# Mutations in a minibinder for a DUF952 protein

The target is a DUF952 domain-containing protein from Oceanospirillales.

Target sequence: MRNLYRIVKADTWKEAKEIGHIPRCGNDERRNRIHLNVHEAVEYVAAKYYVPDEQPLAIEFDTSSFLENIEWLEPTDELPWKQPLVDIPNLPIHAVVAIHQLDPGLVDGKNTYKLRKVTQDTARHS

Starting binder sequence: SDDSPEVRAYLRGTVILAKRVIKRIADPSESKGIIEKINAVLGADSTAAEYRAILAEALKFIDQYR

Predicted complex (target, then binder):
């Protein structure tokens, strides 16, 4: 099973480390499902919803502990990838496998992000 | 809570970006109220605190969609 991604504001990640799970966002609460993203959607979703002041991160999750709780929605015009929705109370921090940067930029006057992934070899050298 | 010209310029730019996000993600009928408030702040001689307040309100509105 592929790992899945959650885009979180830097302040939300600080909170998550303290409380032991990623808190639900307003969209999660309204749908009573936790929203994740496939890797291919990360840069698009970040650019669609986040301003650079929020310093969004791409948190990568191993899904093995909640695999049976994932519902896959079909793509839409607004989000052209299958959409994983997770029926669990909260994303547990123990499922996090990596914290990746989203580097902001401008292309044709539009805010963009470039995903800069951390590798395991890089993380272990220090 | 620094109210310098440099801080105001940064916050104003960030408010403009948040406005663009709102216009991209929300139906105009749903966003009219927050857009009008944002435009009022952008059109006035606003302080850093006023930019911060409208930015927080704009980001809270965006949270409904993400």
């Amino acid at each position: 099973m592929r790992n899945l991604y959650r885009i979180v504001k830097a302040d939300t990640w600080k909170e998550a480390k303290e409380i032991g799970h990623i808190p639900r966002c307003g969209n999660d609460e309204r749908r009573n499902r936790i929203h994740l993203n496939v890797h291919e959607a990360v840069e698009y979703v970040a650019a669609k919803y986040y301003v650079p002041d929020e310093q969004p991160l791409a948190i990568e999750f191993d899904t093995s502990s909640f695999l049976e709780n994932i519902e896959w929605l079909e793509p839409t015009d607004e989000l052209p990838w299958k959409q994983p929705l997770v029926d669990i109370p909260n994303l547990p921090i123990h499922a996090v496998v990596a914290i990746h940067q989203l580097d902001p930029g401008l292309v044709d006057g539009k805010n963009t992000y470039k995903l800069r992934k951390v590798t395991q070899d890089t993380a272990r050298h220090s | 809570s620094d109210d310098s010209p440099e801080v105001r310029a940064y916050l104003r730019g960030t408010v403009i970006l948040a406005k663009r996000v709102i216009k991209r993600i929300a139906d105009p009928s749903e966003s009219k109220g927050i857009i009008e408030k944002i435009n009022a702040v952008l059109g006035a001689d606003s302080t850093a605190a006023e930019y911060r307040a409208i930015l927080a309100e704009a980001l809270k509105f965006i949270d409904q969609y993400r």

Every structure and effect described here is a computed prediction, and no binding has been measured.

## R24Y

What does R24Y, in the binder's first helix, do to the starting design?

It brings a predicted loss. Arg24 hydrogen-bonds to the backbone of target Ala47 and lies against target Lys48. Tyrosine keeps the Lys48 contact but bonds to target Tyr44 instead, apparently a poor exchange. The starting design remains the incumbent, the best so far.

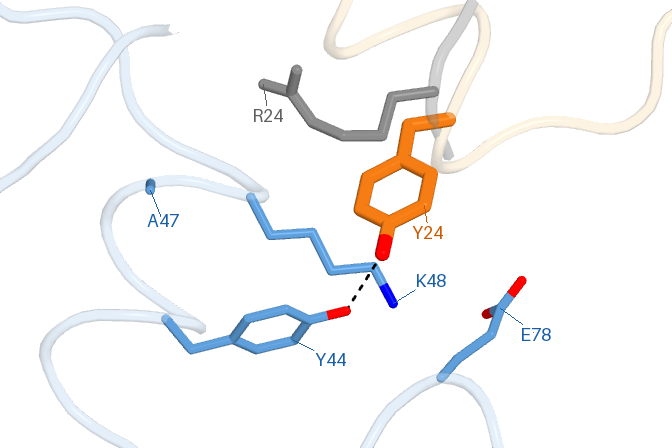
R24Y near target Tyr44, Ala47 and Lys48, with the old side chain gray, the new one orange and target residues blue. The close-ups each come from a single predicted structure, whose polar contacts are dashed; the discussion ignores those that don't recur across predictions.

## I25M + L59E

How does the binder fare with I25M in helix 1 and L59E in helix 3?

Predicted affinity decreases, and both are dropped. Met25 touches target Lys48 and Tyr49 just as isoleucine does. Leu59 rests against target Glu54, whereas Glu59 puts a like charge beside it and takes over the salt bridge to target Lys9 from binder Asp63. Repulsion may contribute, though neither mutation is tested alone.

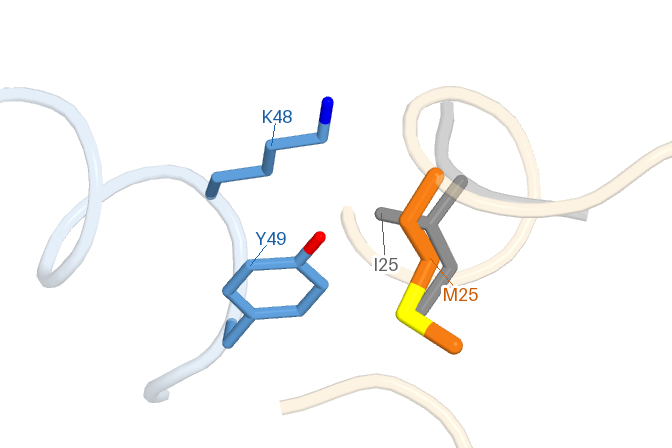
I25M beside target Lys48 and Tyr49.

## R24D + D63Y

What follows from combining R24D with D63Y in helix 3?

The pair is expected to reduce affinity sharply and is discarded. The short Asp24 loses arginine's bond to target Ala47 and only grazes Lys48 and Glu78. Tyr63 gives up the salt bridge to target Lys9 for contact with Cys25 and Gly26, including a hydrogen bond to the Gly26 backbone. These additions seem not to cover the losses.

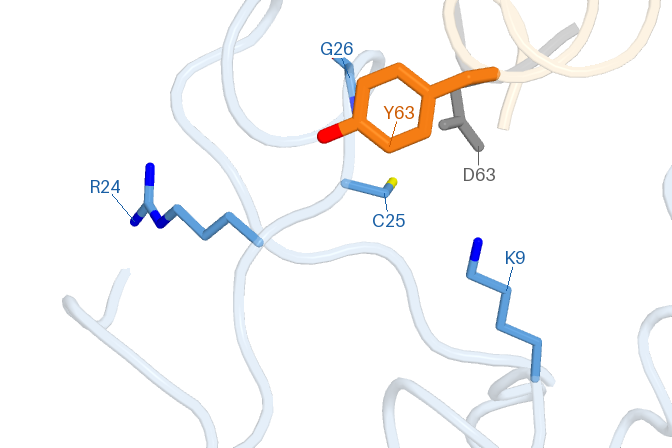
D63Y with target Lys9, Cys25 and Gly26.

## L17F + R66Y

What if L17F in helix 1 accompanies R66Y at the binder's C-terminus?

The predicted loss is large, so the incumbent stays. Leu17 only brushes target Val51 and Pro52, but Arg66 lies against target Tyr49 and Tyr50, bonds to the Tyr49 backbone and forms a salt bridge with Glu54. The variant cannot be placed reliably. Removing such a well-connected arginine is a plausible cause, though unproven.

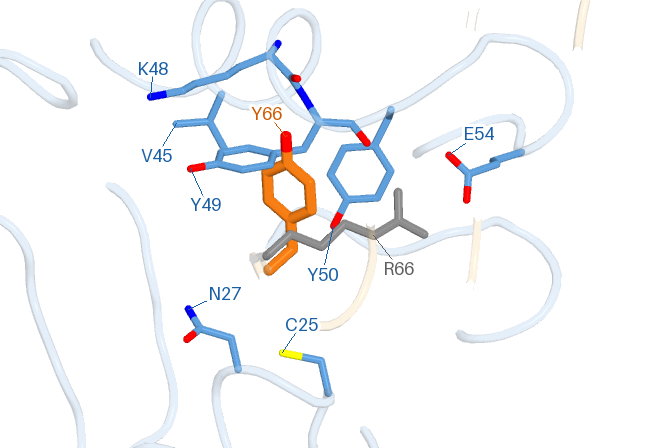
R66Y overlaid on the earlier design's pose, near target Tyr49, Tyr50 and Glu54.

## V21W

How does helix 1 respond to V21W?

This variant is predicted to bind much worse and is set aside. Val21 sits against target Tyr49, and with tryptophan there no dependable binding arrangement emerges. The broad, rigid ring probably cannot fit where the helix meets the target.

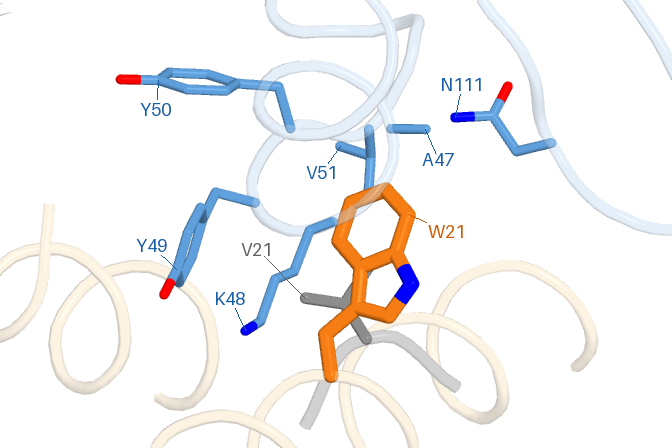
V21W among target Lys48, Tyr49, Tyr50 and Val51.

## R24W

And what does tryptophan do one turn along, in R24W?

It gives a predicted gain and becomes the incumbent. Trp24 gives up arginine's hydrogen bond to target Ala47 but lies against both Tyr44 and Lys48, and binder Val21 now reaches Lys48 too. A wide ring can cover an aromatic neighbour and the hydrocarbon stem of a lysine together, which may explain why it outdoes tyrosine.

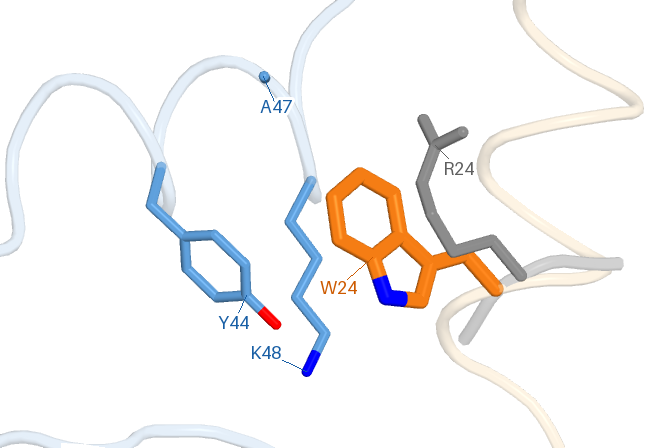
R24W with target Tyr44, Ala47 and Lys48.

## A18L + V21A

With Trp24 in place, what comes of A18L + V21A, which shifts bulk along helix 1?

Predicted affinity decreases steeply, and the pair is rejected. Leu18 makes fuller contact with target Val51 than alanine does. However, Ala21 loses valine's hold on target Tyr49 and scarcely reaches Lys48, while binder Leu17 leaves target Pro52. Bulk at position 18 seems no substitute for filling position 21.

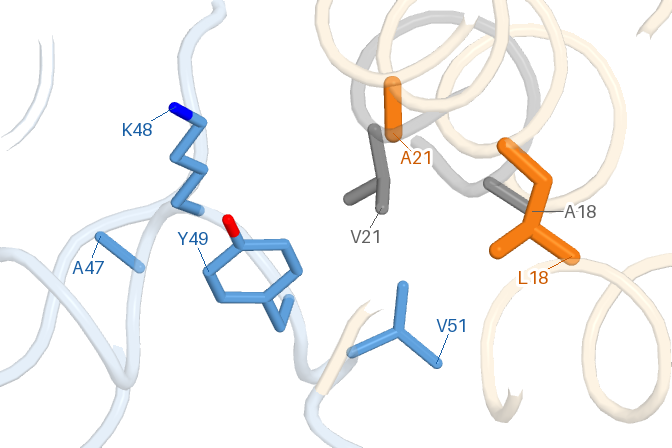
V21A and A18L near target Lys48, Tyr49 and Val51.

## A18V + R66P

What is the effect of A18V together with R66P?

The result is a large predicted loss, and neither is kept. Ala18 has only marginal contact with target Val51, while proline lacks the reach and charge with which Arg66 engages target Tyr49, Tyr50 and Glu54. The variant's position on the target is too uncertain to read new contacts from it.

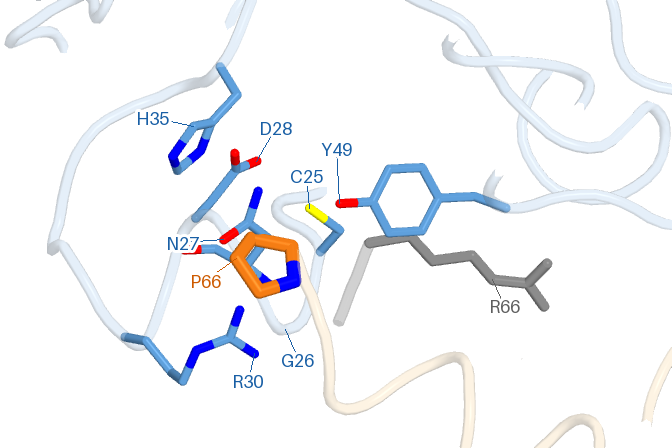
R66P overlaid on the earlier design's pose, near target Asn27, Arg30 and Tyr49.

## L17M + I25L

How do two conservative swaps in helix 1, L17M + I25L, compare with the incumbent?

They are expected to reduce affinity greatly and are not retained. Met17 keeps leucine's contact with target Pro52 and adds Asn111. Leu25 keeps target Tyr49 but loses Lys48, and binder Asp63 comes near the like-charged target Glu54. Isoleucine's shape may matter, but these modest shifts do not fully explain so large an effect.

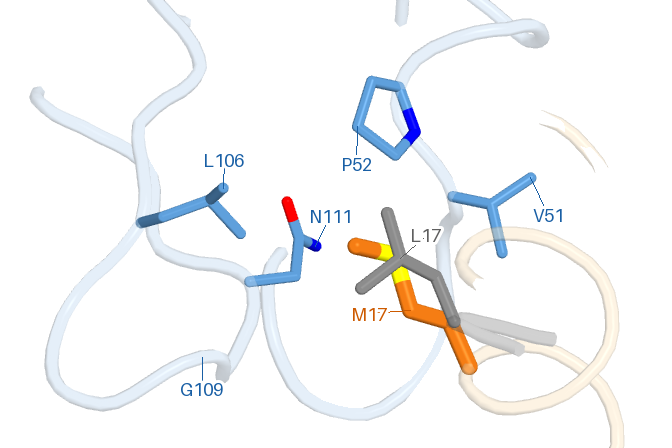
L17M near target Pro52, Leu106 and Asn111.

## V21I + I62L

What happens with V21I in helix 1 and I62L in helix 3?

Predicted affinity is essentially unchanged, so the incumbent stands. Ile21 adds target Tyr50 to valine's contacts with Lys48 and Tyr49, and position 62 skims Tyr49 with either side chain. Binder Leu59 gains target Val51 while binder Leu17 loses Pro52. Small gains and losses may cancel.

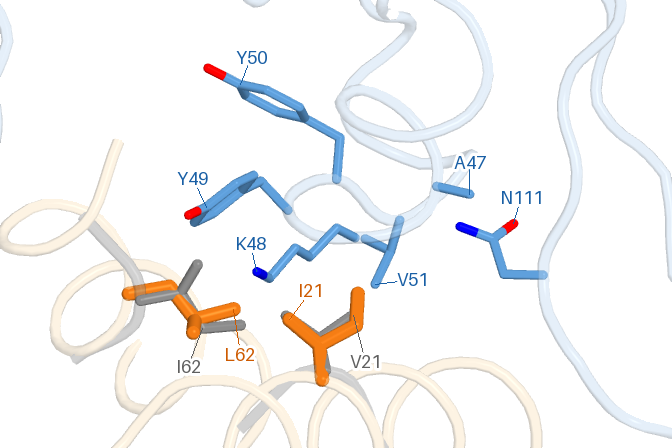
V21I and I62L with target Lys48, Tyr49 and Tyr50.

## W24F

What does exchanging one aromatic residue for another in W24F do?

The binder is predicted to bind far worse, so Trp24 stays. Phe24 touches target Lys48, Tyr49 and Glu78 but loses Tyr44, and binder Ile25 slips off Lys48. Together with R24Y, this suggests that the site favors tryptophan's size and shape over aromatic character alone.

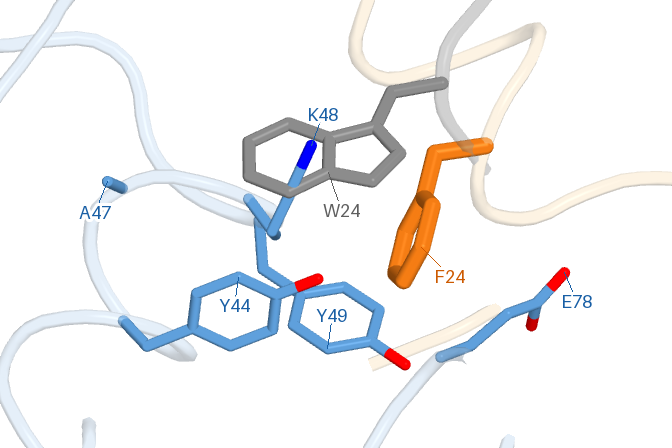
W24F among target Tyr44, Lys48, Tyr49 and Glu78.

## R20K + I25Q

Where does R20K + I25Q, both in helix 1, leave the design?

It suffers a heavy predicted loss, and the incumbent is unchanged. Arg20 lies just within reach of target Asp108, Gly109 and Lys110, whereas Ile25 sits against Lys48 and Tyr49. No trustworthy complex is found for the variant. Lysine preserves the charge, so placing a polar amide at a hydrophobic contact is the likelier cause.

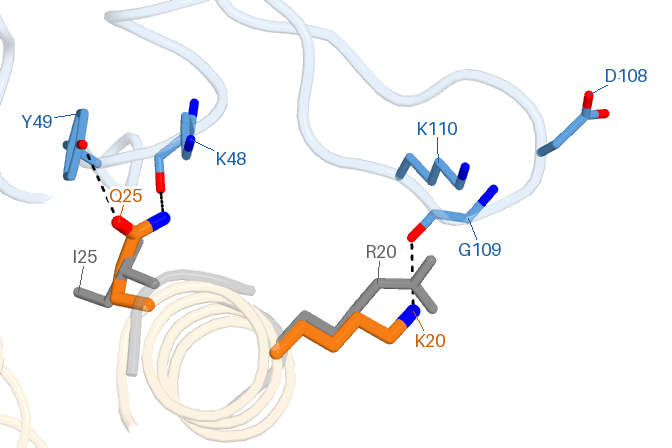
I25Q and R20K near target Lys48, Tyr49, Asp108, Gly109 and Lys110.

## L17F + V21K

What results from pairing L17F with V21K on the same face of helix 1?

Predicted affinity increases greatly, making this the new incumbent. Phe17 extends leucine's contact with target Pro52 to Leu106 and Asn111. Lys21 keeps valine's contacts with target Lys48 and Tyr49 and also runs along Tyr50, Val51 and Asn111. It hydrogen-bonds to Asn111 and to the backbones of Ala47 and Tyr50.

Lysine's slender stem can apparently thread in where tryptophan cannot, bringing its amino group to polar partners. Binder Trp24 also gains target Ala47, although binder Asp63 loses its salt bridge to target Lys9. The credit belongs to the pair, but Phe17's presence here points further toward R66Y as the cause of the earlier loss.

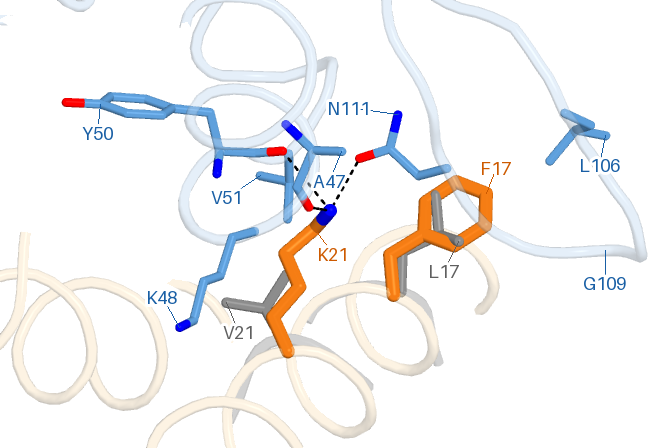
V21K and L17F with target Ala47, Tyr50, Val51, Leu106 and Asn111.

## F17E + R66D

How does the new incumbent respond to two acidic residues, F17E + R66D?

Affinity is expected to fall drastically, and both are rejected. The variant has no reliable placement. Glutamate replaces the ring that meets nonpolar target Pro52 and Leu106, and aspartate reverses the charge that pairs with target Glu54. Either could be enough.

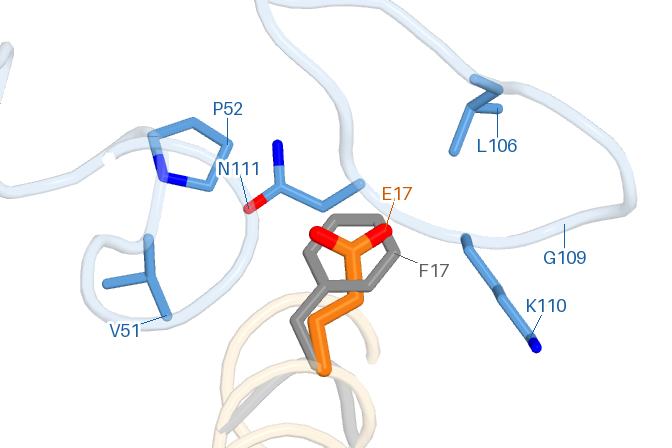
F17E overlaid on the earlier design's pose, near target Pro52, Leu106 and Asn111.

## Y10D + Y65E

What about acidic residues in place of two binder tyrosines, Y10D + Y65E?

This is a predicted loss, and the tyrosines stay. Tyr10 lightly touches target Pro52 and Asp53, while Asp10 makes no lasting contact. Glu65 forms a salt bridge with target Arg30, but the backbone bond from Tyr65 to target Asn27 disappears, as do those linking binder Asp63 to target Gly26 and Asn27. An exposed salt bridge may be worth less than that network.

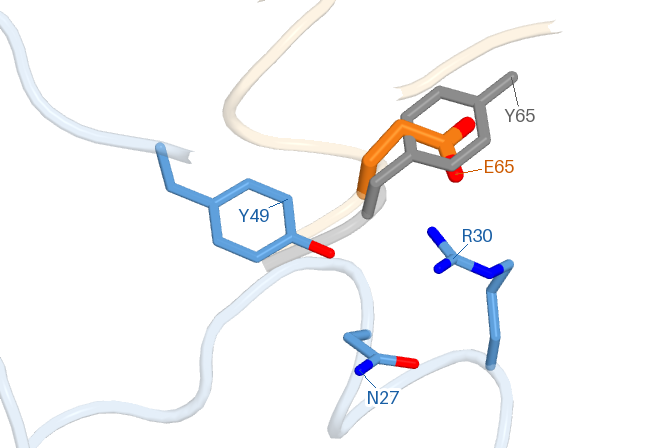
Y65E near target Asn27, Arg30 and Tyr49.

## Y65M + R66L

How do hydrophobic replacements at the C-terminus, Y65M + R66L, perform?

Predicted affinity decreases severely, so neither is carried forward. In the incumbent, the Tyr65 backbone bonds to target Asn27 and Arg66 pairs with target Glu54. The variant yields no convincing complex. Leucine can offer hydrocarbon surface but no charge, which may again be costly at position 66.

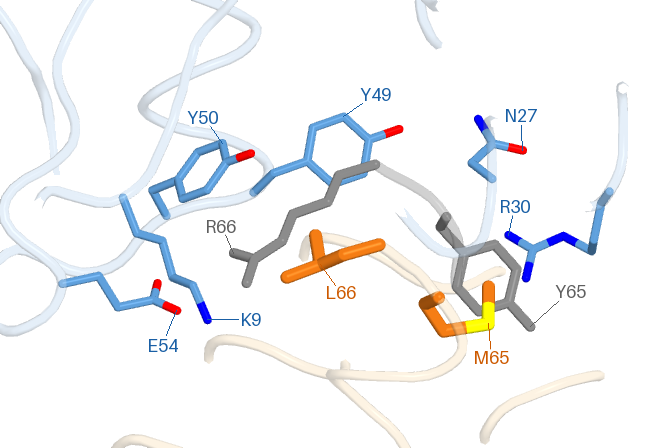
R66L and Y65M with target Asn27, Tyr49, Tyr50 and Glu54.

## G13R + T14N

What do the neighbouring helix 1 mutations G13R + T14N do?

They are expected to enhance affinity, and the variant becomes the incumbent. Asn14 keeps threonine's contact with target Val51, reaches Asp53 and hydrogen-bonds to its backbone. Position 13 makes no stable contact as either residue, though arginine may steady the helix better than glycine. The new bond is the visible explanation, but the two effects are not separated.

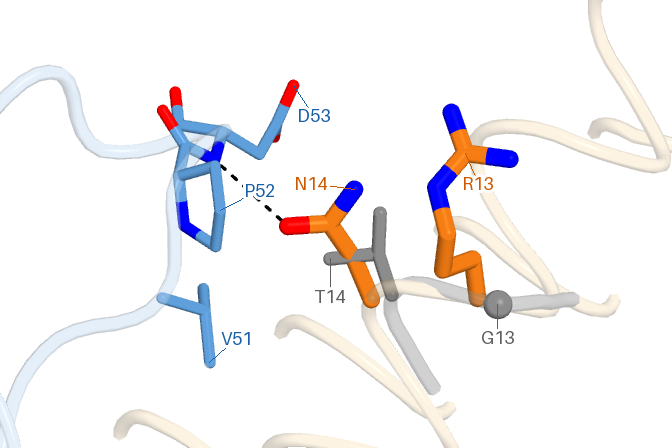
T14N and G13R near target Val51, Pro52 and Asp53.

## What the target wants from a binder

The best design overall carries G13R + T14N + L17F + V21K + R24W. It is predicted to bind much better than the starting design, and its interface is modelled with confidence.

Final binder sequence: SDDSPEVRAYLRRNVIFAKRKIKWIADPSESKGIIEKINAVLGADSTAAEYRAILAEALKFIDQYR

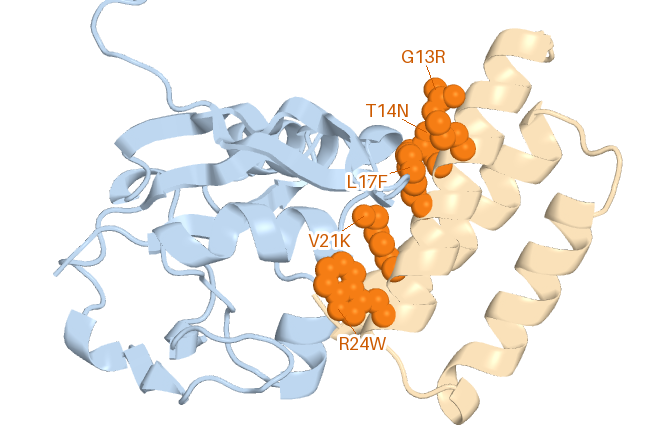
The final complex, with the target pale blue, the binder pale orange and side chains that differ from the start as orange spheres.

The predictions favor a first helix that follows the target from Tyr44 to Asp53. Binder position 24 does best with tryptophan against target Tyr44, Ala47 and Lys48. Position 21 suits a slender lysine that bonds to the target backbone and Asn111, paired with phenylalanine at 17 against target Pro52 and Leu106. Isoleucine at 25 covers target Lys48 and Tyr49, and asparagine at 14 supplies a bond to the Asp53 backbone.

At the binder's other end, the predictions favor Leu59 against target Val51 and Glu54, Arg66 engaging target Tyr49, Tyr50 and Glu54, and intact backbone bonds from binder residues 63 to 65 to target Gly26, Asn27 and Arg30.

They argue against tryptophan at 21 and smaller rings at 24. On the weaker evidence of paired mutations, they also discourage alanine at 21, acidic residues at 17, 24 or 59, and replacing Ile25 or Arg66.